Mutating a nanobody against a Campylobacter coli HNH endonuclease family protein

The target is an HNH endonuclease family protein from Campylobacter coli, or possibly one domain of it: MKNTVFVFEDNIIFEINIFEKSNKEDFRYFLDENSNLTKSTKMIIVEAKQNIPSFENFLEVSRNFDSRKTKYILFLYAYVYDDFKQVIDSGSLEVEHILPKQWQNANFNEWDEQSHFEYLENIGNKILLPKKSNIKCIDNFFAKKQIEYSNSNNANLKEVLDLSKRTKNIWTKEDIDNRAQAIYSKMVEFLQG

Our starting nanobody, numbered sequentially along the chain, is: QVQLQESGGGLVQAGGSLRLSCAAAGRTSGLAAMGWFRQAPGKEREFVGTMDWIDGRTYYADSVKGRFIISRDNAKNTVYLQMNSLKPEDTAVYYCAAIVVDRDELTADEYWGQGTQVTVSS

Backbone model:
């Protein structure tokens, strides 16, 4: 039996292989036992159902997560998104801002200074991507990022591949809001078992 | 390579209307979106509205919602901006922009028109 686990506190990488018999409880147990997460992260992602925050509180707290907490949440969501069907390569993963930090020159939608500030650090705007692909994406507009999302380096990141294949070539406030809701809803579902 | 040709700008009194058009020519297979931006003197270019070329959905800046309407002619690869109830603050150079995706060549590029002046007198 092999376990695949990603690094989230001490840069320790071990594996949780997809087990024929394994279930979401093995992943929850590891998160609880090995986590040095802040109270906010523990309450949102790994704690018992009685401490699940509201969606609004989740959004508020998650926008202020540091890089490690952000990567942890997004890595768990990457597994939950594909229902643990594939082992995710725990190599050098980085946080990709789909709506980029530099937005004025190439964003084909509804951004102004206020809305960019509101949405940039929304959890629904962040996704894990291998470092090489993240560097190539940089501040490109979404349609150009979709080309890089299709790269074979991303083969075990089902959501990234799905984004690369979607016919909608712009990334909107609605997309961010819907994804933030999906992250929250799937995490709650996962925690409840 | 895509060329964008804008037309329809001009001078209009407040409360009036103008219709801008922008035709995409050249290698337009893979046209993914077309839209409008504007730049007033001394200001940064700002988003006005766009149309997703696949499903026809439109998106607008809050400042123009309900007054501006984007439409298209698919056969001509042309996008239109109907500007109604114009205000002096709508005075700007209006730019057409397009995104073209080629999944066989693994490219996605943006193209810009040269702009057309819209002046709204009070």
């Amino acid at each position: 039996m092999k376990n695949t686990v990603f690094v989230f506190e001490d840069n320790i990488i071990f594996e949780i292989n997809i087990f024929e018999k394994s279930n979401k409880e093995d992943f929850r147990y590891f998160l609880d036992e090995n986590s040095n997460l802040t109270k906010s992260t523990k309450m949102i992602i790994v704690e018992a159902k009685q401490n699940i925050p509201s969606f609004e509180n989740f959004l508020e707290v998650s926008r202020n997560f540091d890089s490690r907490k952000t990567k942890y949440i997004l890595f768990l969501y990457a597994y939950v998104y594909d229902d643990f069907k594939q082992v995710i390569d725990s190599g050098s993963l980085e946080v990709e801002h789909i709506l980029p930090k530099q937005w004025q020159n190439a964003n084909f939608n509804e951004w102004d200074e206020q809305s960019h500030f509101e949405y940039l650090e929304n959890i629904g705007n962040k996704i894990l991507l291998p470092k090489k692909s993240n560097i190539k994406c940089i501040d490109n507009f979404f349609a150009k990022k979709q080309i890089e999302y299709s790269n074979s380096n991303n083969a075990n990141l089902k959501e990234v591949l799905d984004l690369s294949k979607r016919t909608k070539n712009i990334w909107t406030k609605e997309d961010i809001d819907n994804r933030a809701q999906a992250i929250y809803s799937k995490m709650v579902e996962f925690l409840q078992g | 390579q895509v060329q964008l040709q804008e037309s329809g700008g001009g001078l209009v009194q407040a409360g009036g209307s103008l219709r801008l058009s922008c035709a995409a020519a050249g290698r337009t297979s893979g046209l993914a979106a077309m839209g409008w931006f504007r730049q007033a003197p001394g200001k940064e270019r700002e988003f006005v509205g766009t149309m997703d070329w696949i499903d026809g959905r439109t998106y607008y800046a809050d400042s123009v919602k309900g007054r501006f309407i984007i439409s298209r002619d698919n056969a001509k690869n042309t996008v239109y901006l109907q500007m109604n109830s114009l205000k002096p603050e709508d005075t700007a150079v209006y730019y057409c922009a397009a995104i073209v995706v080629d999944r066989d060549e693994l490219t996605a590029d943006e193209y810009w028109g040269q702009g057309t002046q819209v002046t709204v007198s009070s």

All structures and binding outcomes here are computed rather than measured.

Step 1. Leu106Arg, in the nanobody's CDR3, leaves predicted binding about the same. The leucine only grazes target Ile147, whereas arginine rests against it and hydrogen-bonds to its backbone and to target Ser150. These extra contacts bring no clear benefit, so the starting design remains the current lead.

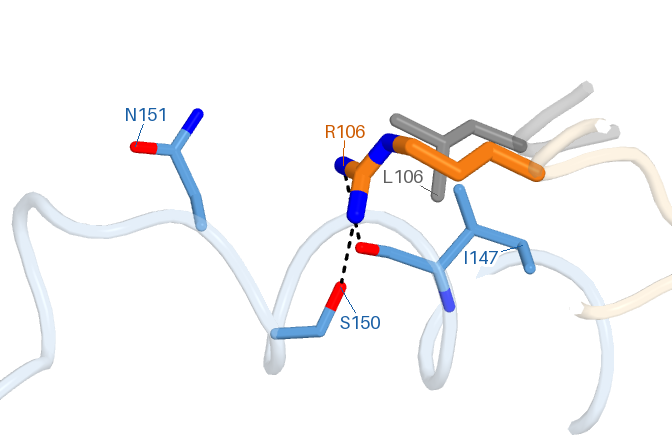
Leu106Arg, with the old side chain gray, the new one orange, and target Ile147, Ser150 and Asn151 blue. Only one of the repeated predictions is pictured each time, with dashes for its possible hydrogen bonds; the discussion ignores those that don't recur across predictions.

Step 2. Ile54Ser, in CDR2, is predicted to boost binding, and we keep it. Isoleucine hardly reaches target Thr167, but serine hydrogen-bonds to its backbone. Binder Ala32 and Asp52 also gain hydrogen bonds to target Asn169, suggesting that a small polar residue lets this target loop settle closer.

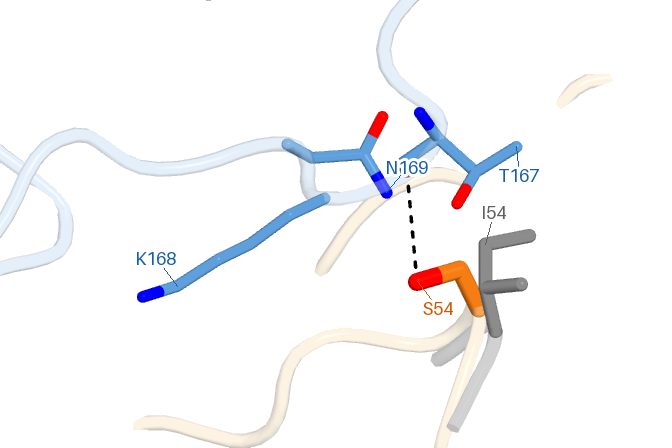
Ile54Ser beside target Thr167, Lys168 and Asn169.

Step 3. Ser54Pro/Val101Asp, in CDR2 and CDR3, scores far below the current lead. The nanobody can no longer be placed reliably, so its new contacts are unknown. Proline may cost the bond to target Thr167, and aspartate brings charge near target Ala143, but we cannot separate their effects.

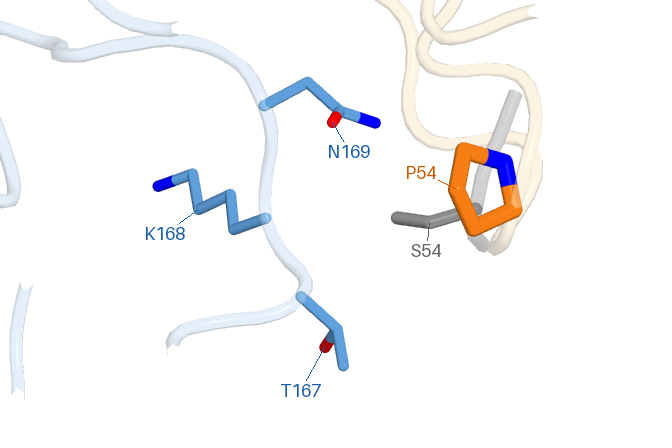
Ser54Pro laid onto the earlier pose, near target Thr167, Lys168 and Asn169.

Step 4. With Trp53Thr/Arg103Asn, computed binding goes down. At CDR2 position 53, either residue merely brushes target Asn169. In CDR3, arginine reaches the backbone of target Ser164, while the shorter asparagine finds no lasting partner. Some packing on target Phe108 and Phe141 also disappears, and either mutation could be responsible.

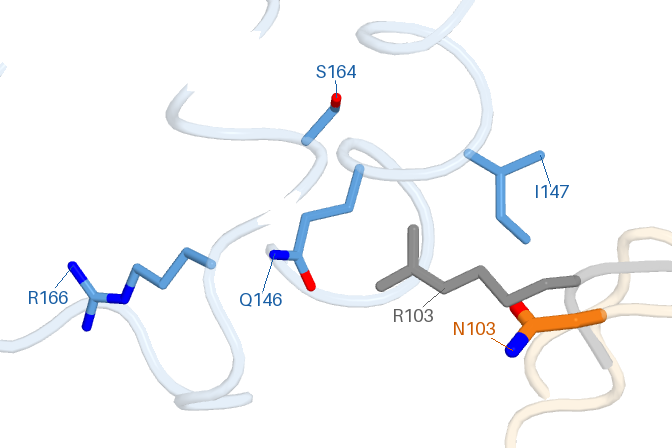
Arg103Asn with target Gln146, Ile147, Ser164 and Arg166.

Step 5. Ala32Met, in CDR1, is strongly disfavored by the calculation. Alanine lies against target Asn169 and hydrogen-bonds to it through its own backbone. The mutant yields no dependable model of the complex, plausibly because methionine is too long for such a close approach.

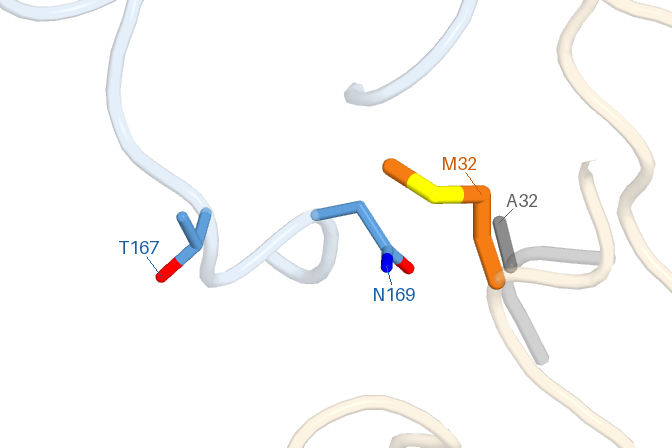
Ala32Met beside target Thr167 and Asn169.

Step 6. Asp52Lys/Arg103Pro is a far poorer predicted binder, and its placement is uncertain. In the current lead, CDR2's Asp52 hydrogen-bonds to target Asn169 and lies against target Lys168, which a lysine might repel. Proline also removes the side chain that reaches target Ser164, so both mutations are suspects.

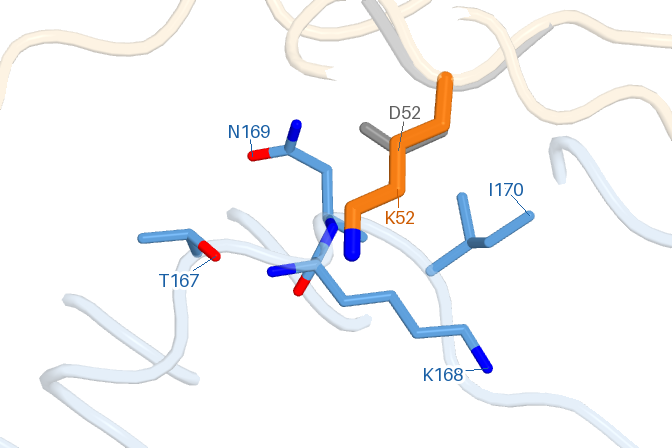
Asp52Lys superimposed on the earlier pose, with target Lys168, Asn169 and Ile170.

Step 7. Leu106Arg, now in the presence of Ser54, again scores level with the current lead. Arginine retains leucine's packing on target Ile147 and adds the same hydrogen bonds as before. Perhaps they only repay the cost of taking a flexible, charged side chain out of water. Leucine stays.

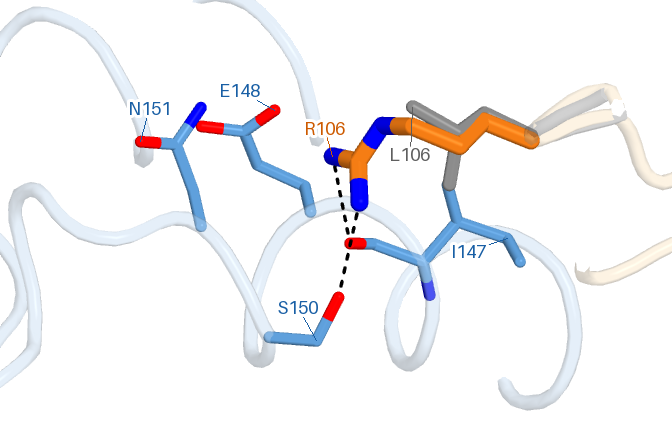
Leu106Arg alongside target Ile147, Glu148, Ser150 and Asn151.

Step 8. Ser54Asn/Val101Pro is predicted to diminish binding sharply, and no trustworthy pose emerges. Asparagine might not fit where serine meets target Thr167, or proline might distort CDR3 near target Ala143.

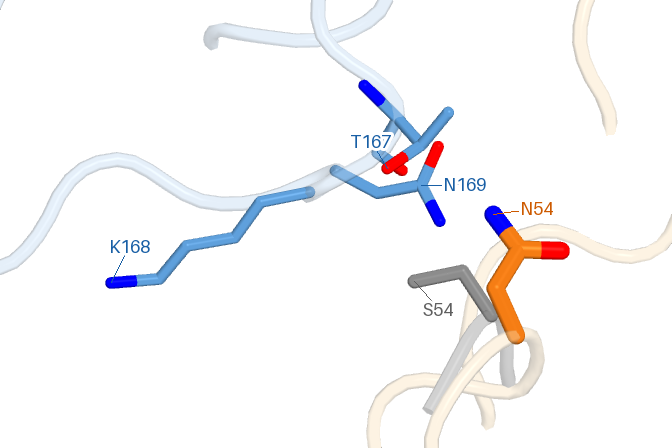
Ser54Asn placed on the earlier pose, by target Thr167, Lys168 and Asn169.

Step 9. Glu110Arg, in CDR3, makes little difference to computed binding and is not kept. Like glutamate, arginine touches target Phe141, and it adds packing on target Phe108 and hydrogen bonds to the backbone of target Asn105 and Asn107. The contacts do not explain why nothing is gained.

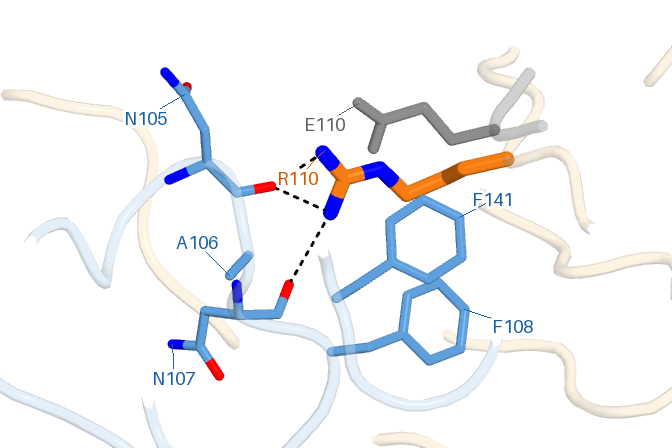
Binder Glu110Arg among target Asn105, Asn107, Phe108 and Phe141.

Step 10. Arg57Asp/Leu106Arg scores above the current lead, and both mutations carry forward. In CDR2, Arg57 pairs with target Glu174 but sits near the like charge of target Lys168. Aspartate instead forms a salt bridge with that lysine, as binder Asp52 and Asp55 now do too, and binder Tyr59 adds a hydrogen bond to it. Arg106 repeats its contacts with the target helix. Since it was neutral alone, the charge reversal probably drives the gain.

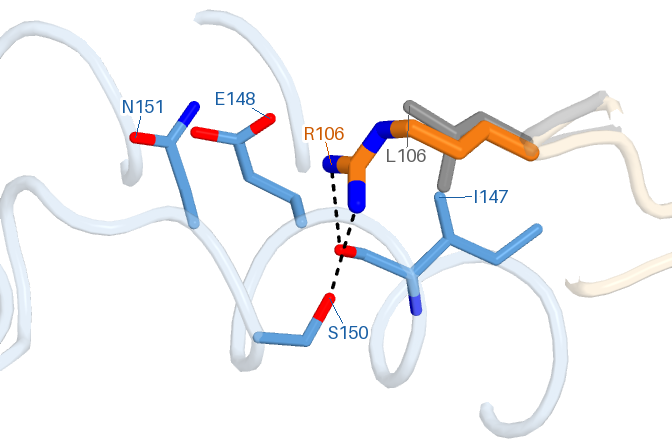
Leu106Arg with target Ile147, Glu148, Ser150 and Asn151.

Step 11. With Ala32Ser/Asp52Glu, computed binding drops steeply. Ser32 still engages target Asn169, but Glu52 loses aspartate's hydrogen bonds to target Asn169 and Ile170, and the salt bridges to target Lys168 vanish. Side-chain length seems to matter as well as charge, although the serine may share the blame.

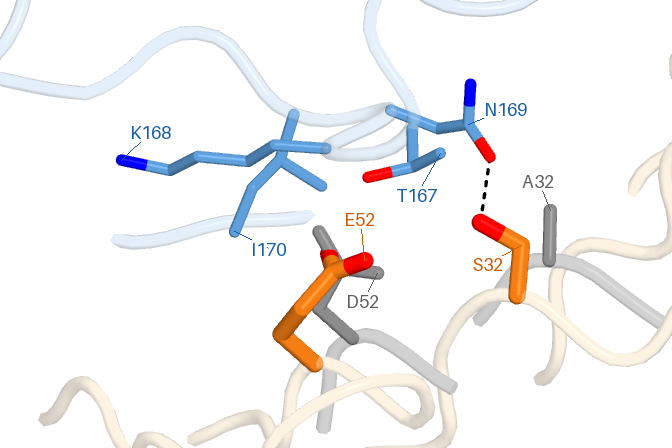
Ala32Ser/Asp52Glu beside target Thr167 through Ile170.

Step 12. Ala98Met, in CDR3, gives a poorer predicted binder. Neither residue does more than skim target Phe108. CDR3 gains packing along the target helix, but framework Phe47 loses target Phe108 and framework Lys65 loses its salt bridge to target Glu110. The added bulk may shift how the nanobody sits.

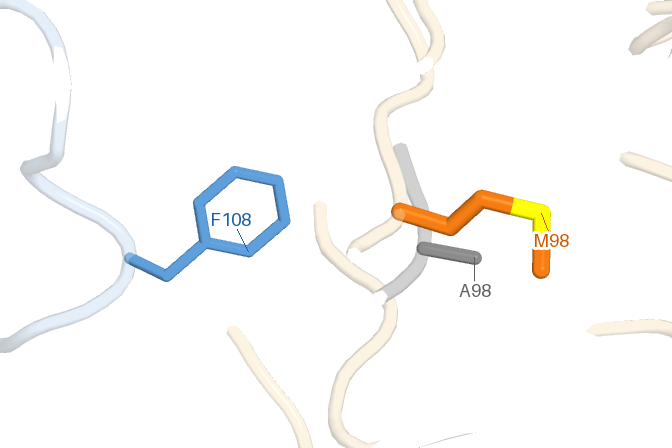
Ala98Met near target Phe108.

Step 13. Ile99Asp/Ala108Tyr, both in CDR3, scores far below the current lead. Isoleucine contacts target Phe108 and Phe141, while aspartate keeps only the latter. Tyrosine retains alanine's contact with target Lys144 but loses target Phe141. A charge against aromatic rings is probably costly, though tyrosine's bulk could also contribute.

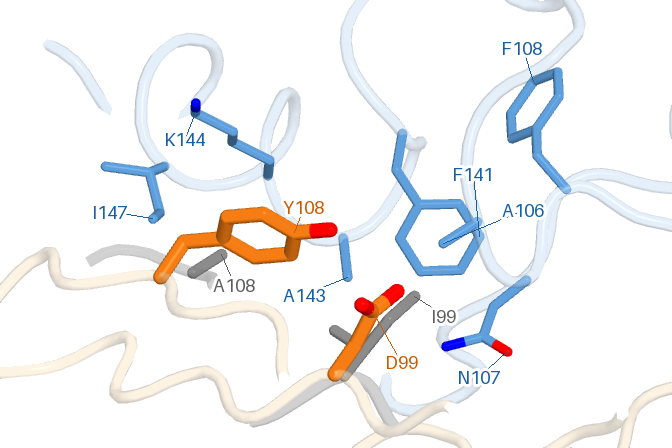
Ile99Asp/Ala108Tyr with target Phe108, Phe141 and Lys144.

Step 14. The calculation strongly disfavors Ala32Ser/Ile99Leu. Leucine keeps both target phenylalanines and adds target Ala143, and serine still bonds to target Asn169. However, alanine's backbone hydrogen bond is gone, and binder Asp52 loses its salt bridge and its bond to the backbone of target Asn169. Both variants containing Ser32 fare badly, which casts suspicion on it without isolating it.

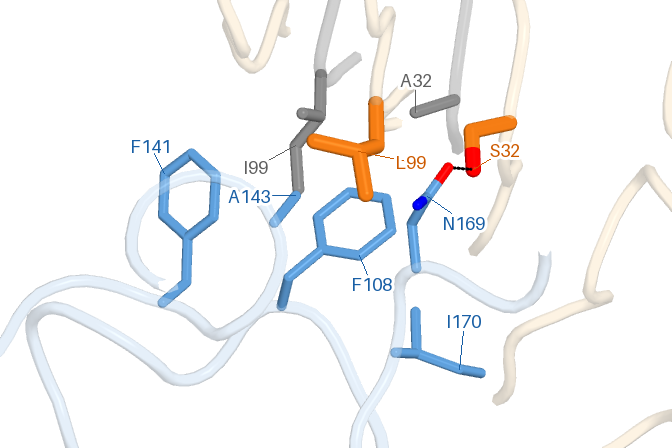
Ala32Ser/Ile99Leu with target Phe108, Phe141, Ala143 and Asn169.

Step 15. Ala33Val, in CDR1, is a better predicted binder and becomes the current lead. Alanine scarcely meets target Ile170, whereas valine nestles against target Phe108, Phe141 and Ile170 together. Its extra methyl groups appear to fill a hydrophobic gap.

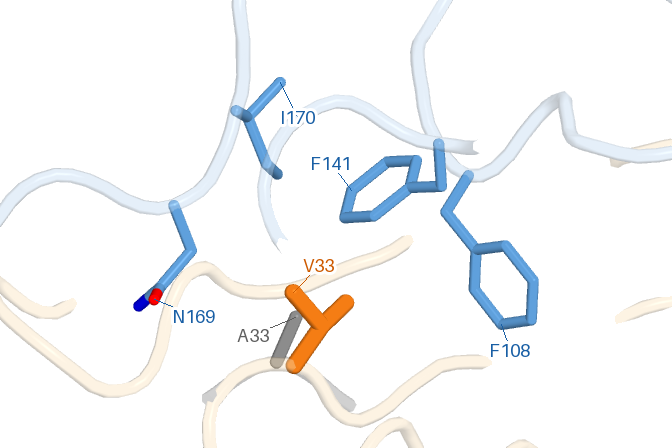
Ala33Val among target Phe108, Phe141 and Ile170.

Step 16. Ala108Asp leaves computed binding essentially unchanged, so alanine stays. Aspartate still lies against target Lys144 and also reaches target Ile147, while neighboring CDR3 residues gain packing on the same helix. The charge is tolerated, but no salt bridge to the lysine appears.

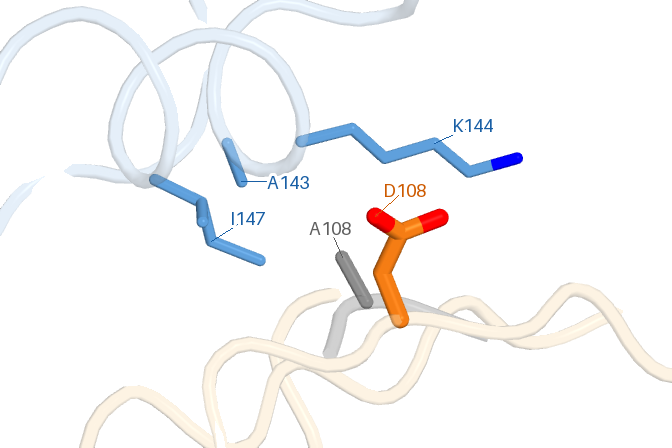
Binder Ala108Asp beside target Ala143, Lys144 and Ile147.

Step 17. Thr50Glu/Asp55Asn, in CDR2, is predicted to diminish binding. Glutamate trades threonine's hydrogen bond to the backbone of target Phe108 for one to that of target Asn109, and packs more widely. Asn55 has no steady partner, and binder positions 52, 55 and 57 all lose their salt bridges to target Lys168. That loss likely matters, whichever mutation causes it.

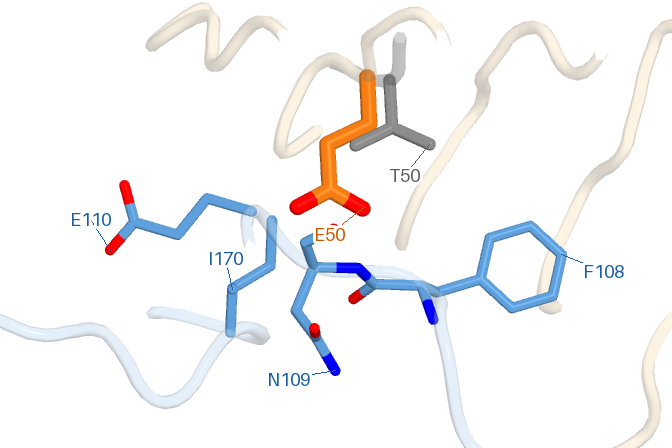
Thr50Glu with target Phe108, Asn109, Glu110 and Ile170.

Step 18. Ser54Arg sends computed binding far down. By now serine only lightly touches the target loop, and arginine does pack against target Thr167. But binder Asp52 loses its salt bridge to target Lys168 and its hold on target Ile170, suggesting that a large positive residue disrupts the acidic cluster.

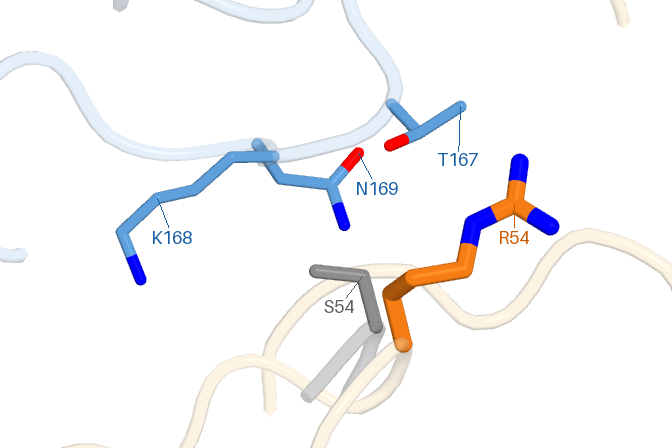
Ser54Arg near target Thr167, Lys168 and Asn169.

The best design overall comes from step 15 and carries Ala33Val/Ile54Ser/Arg57Asp/Leu106Arg. It is a far better predicted binder than the starting nanobody, with a confidently modelled interface: QVQLQESGGGLVQAGGSLRLSCAAAGRTSGLAVMGWFRQAPGKEREFVGTMDWSDGDTYYADSVKGRFIISRDNAKNTVYLQMNSLKPEDTAVYYCAAIVVDRDERTADEYWGQGTQVTVSS

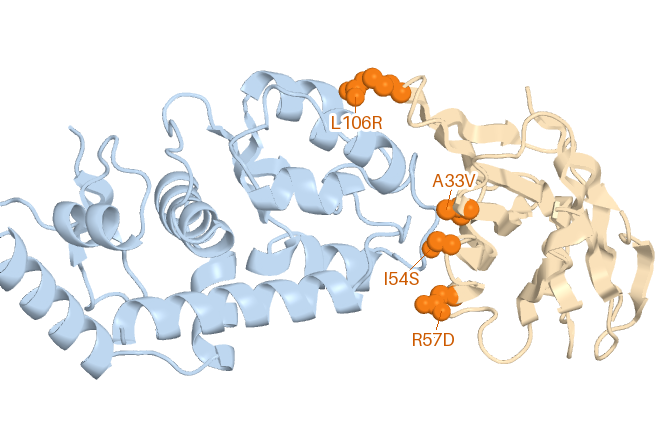
The final complex, with the target pale blue, the binder pale orange, and side chains that differ from the start as orange spheres.

So what does this target want? Around its Lys168, the predictions favor negative charge, supplied by binder Asp52, Asp55 and Asp57 and supported by a hydrogen bond from Tyr59. Asp52 also ties into the backbone of target Asn169 and Ile170. Beside that loop, small binder residues fare best: alanine at 32 and serine at 54.

At target Phe108, Phe141 and Ile170, the predictions favor snug hydrophobic packing. Binder Val33 touches all three, Ile99 meets both rings, and binder Phe37, Phe47, Thr50 and Ala97 surround target Phe108. Binder positions 106, 108 and 110 tolerate the single mutations tried, but their extra contacts bring no clear predicted gain.

The calculations argue against bulk at binder positions 32 and 98, and against arginine at 54. Less certainly, because the mutations come in pairs, they also warn against replacing Asp52 or Ile99, putting serine at 32, disturbing the acidic cluster, and introducing proline into the binding loops.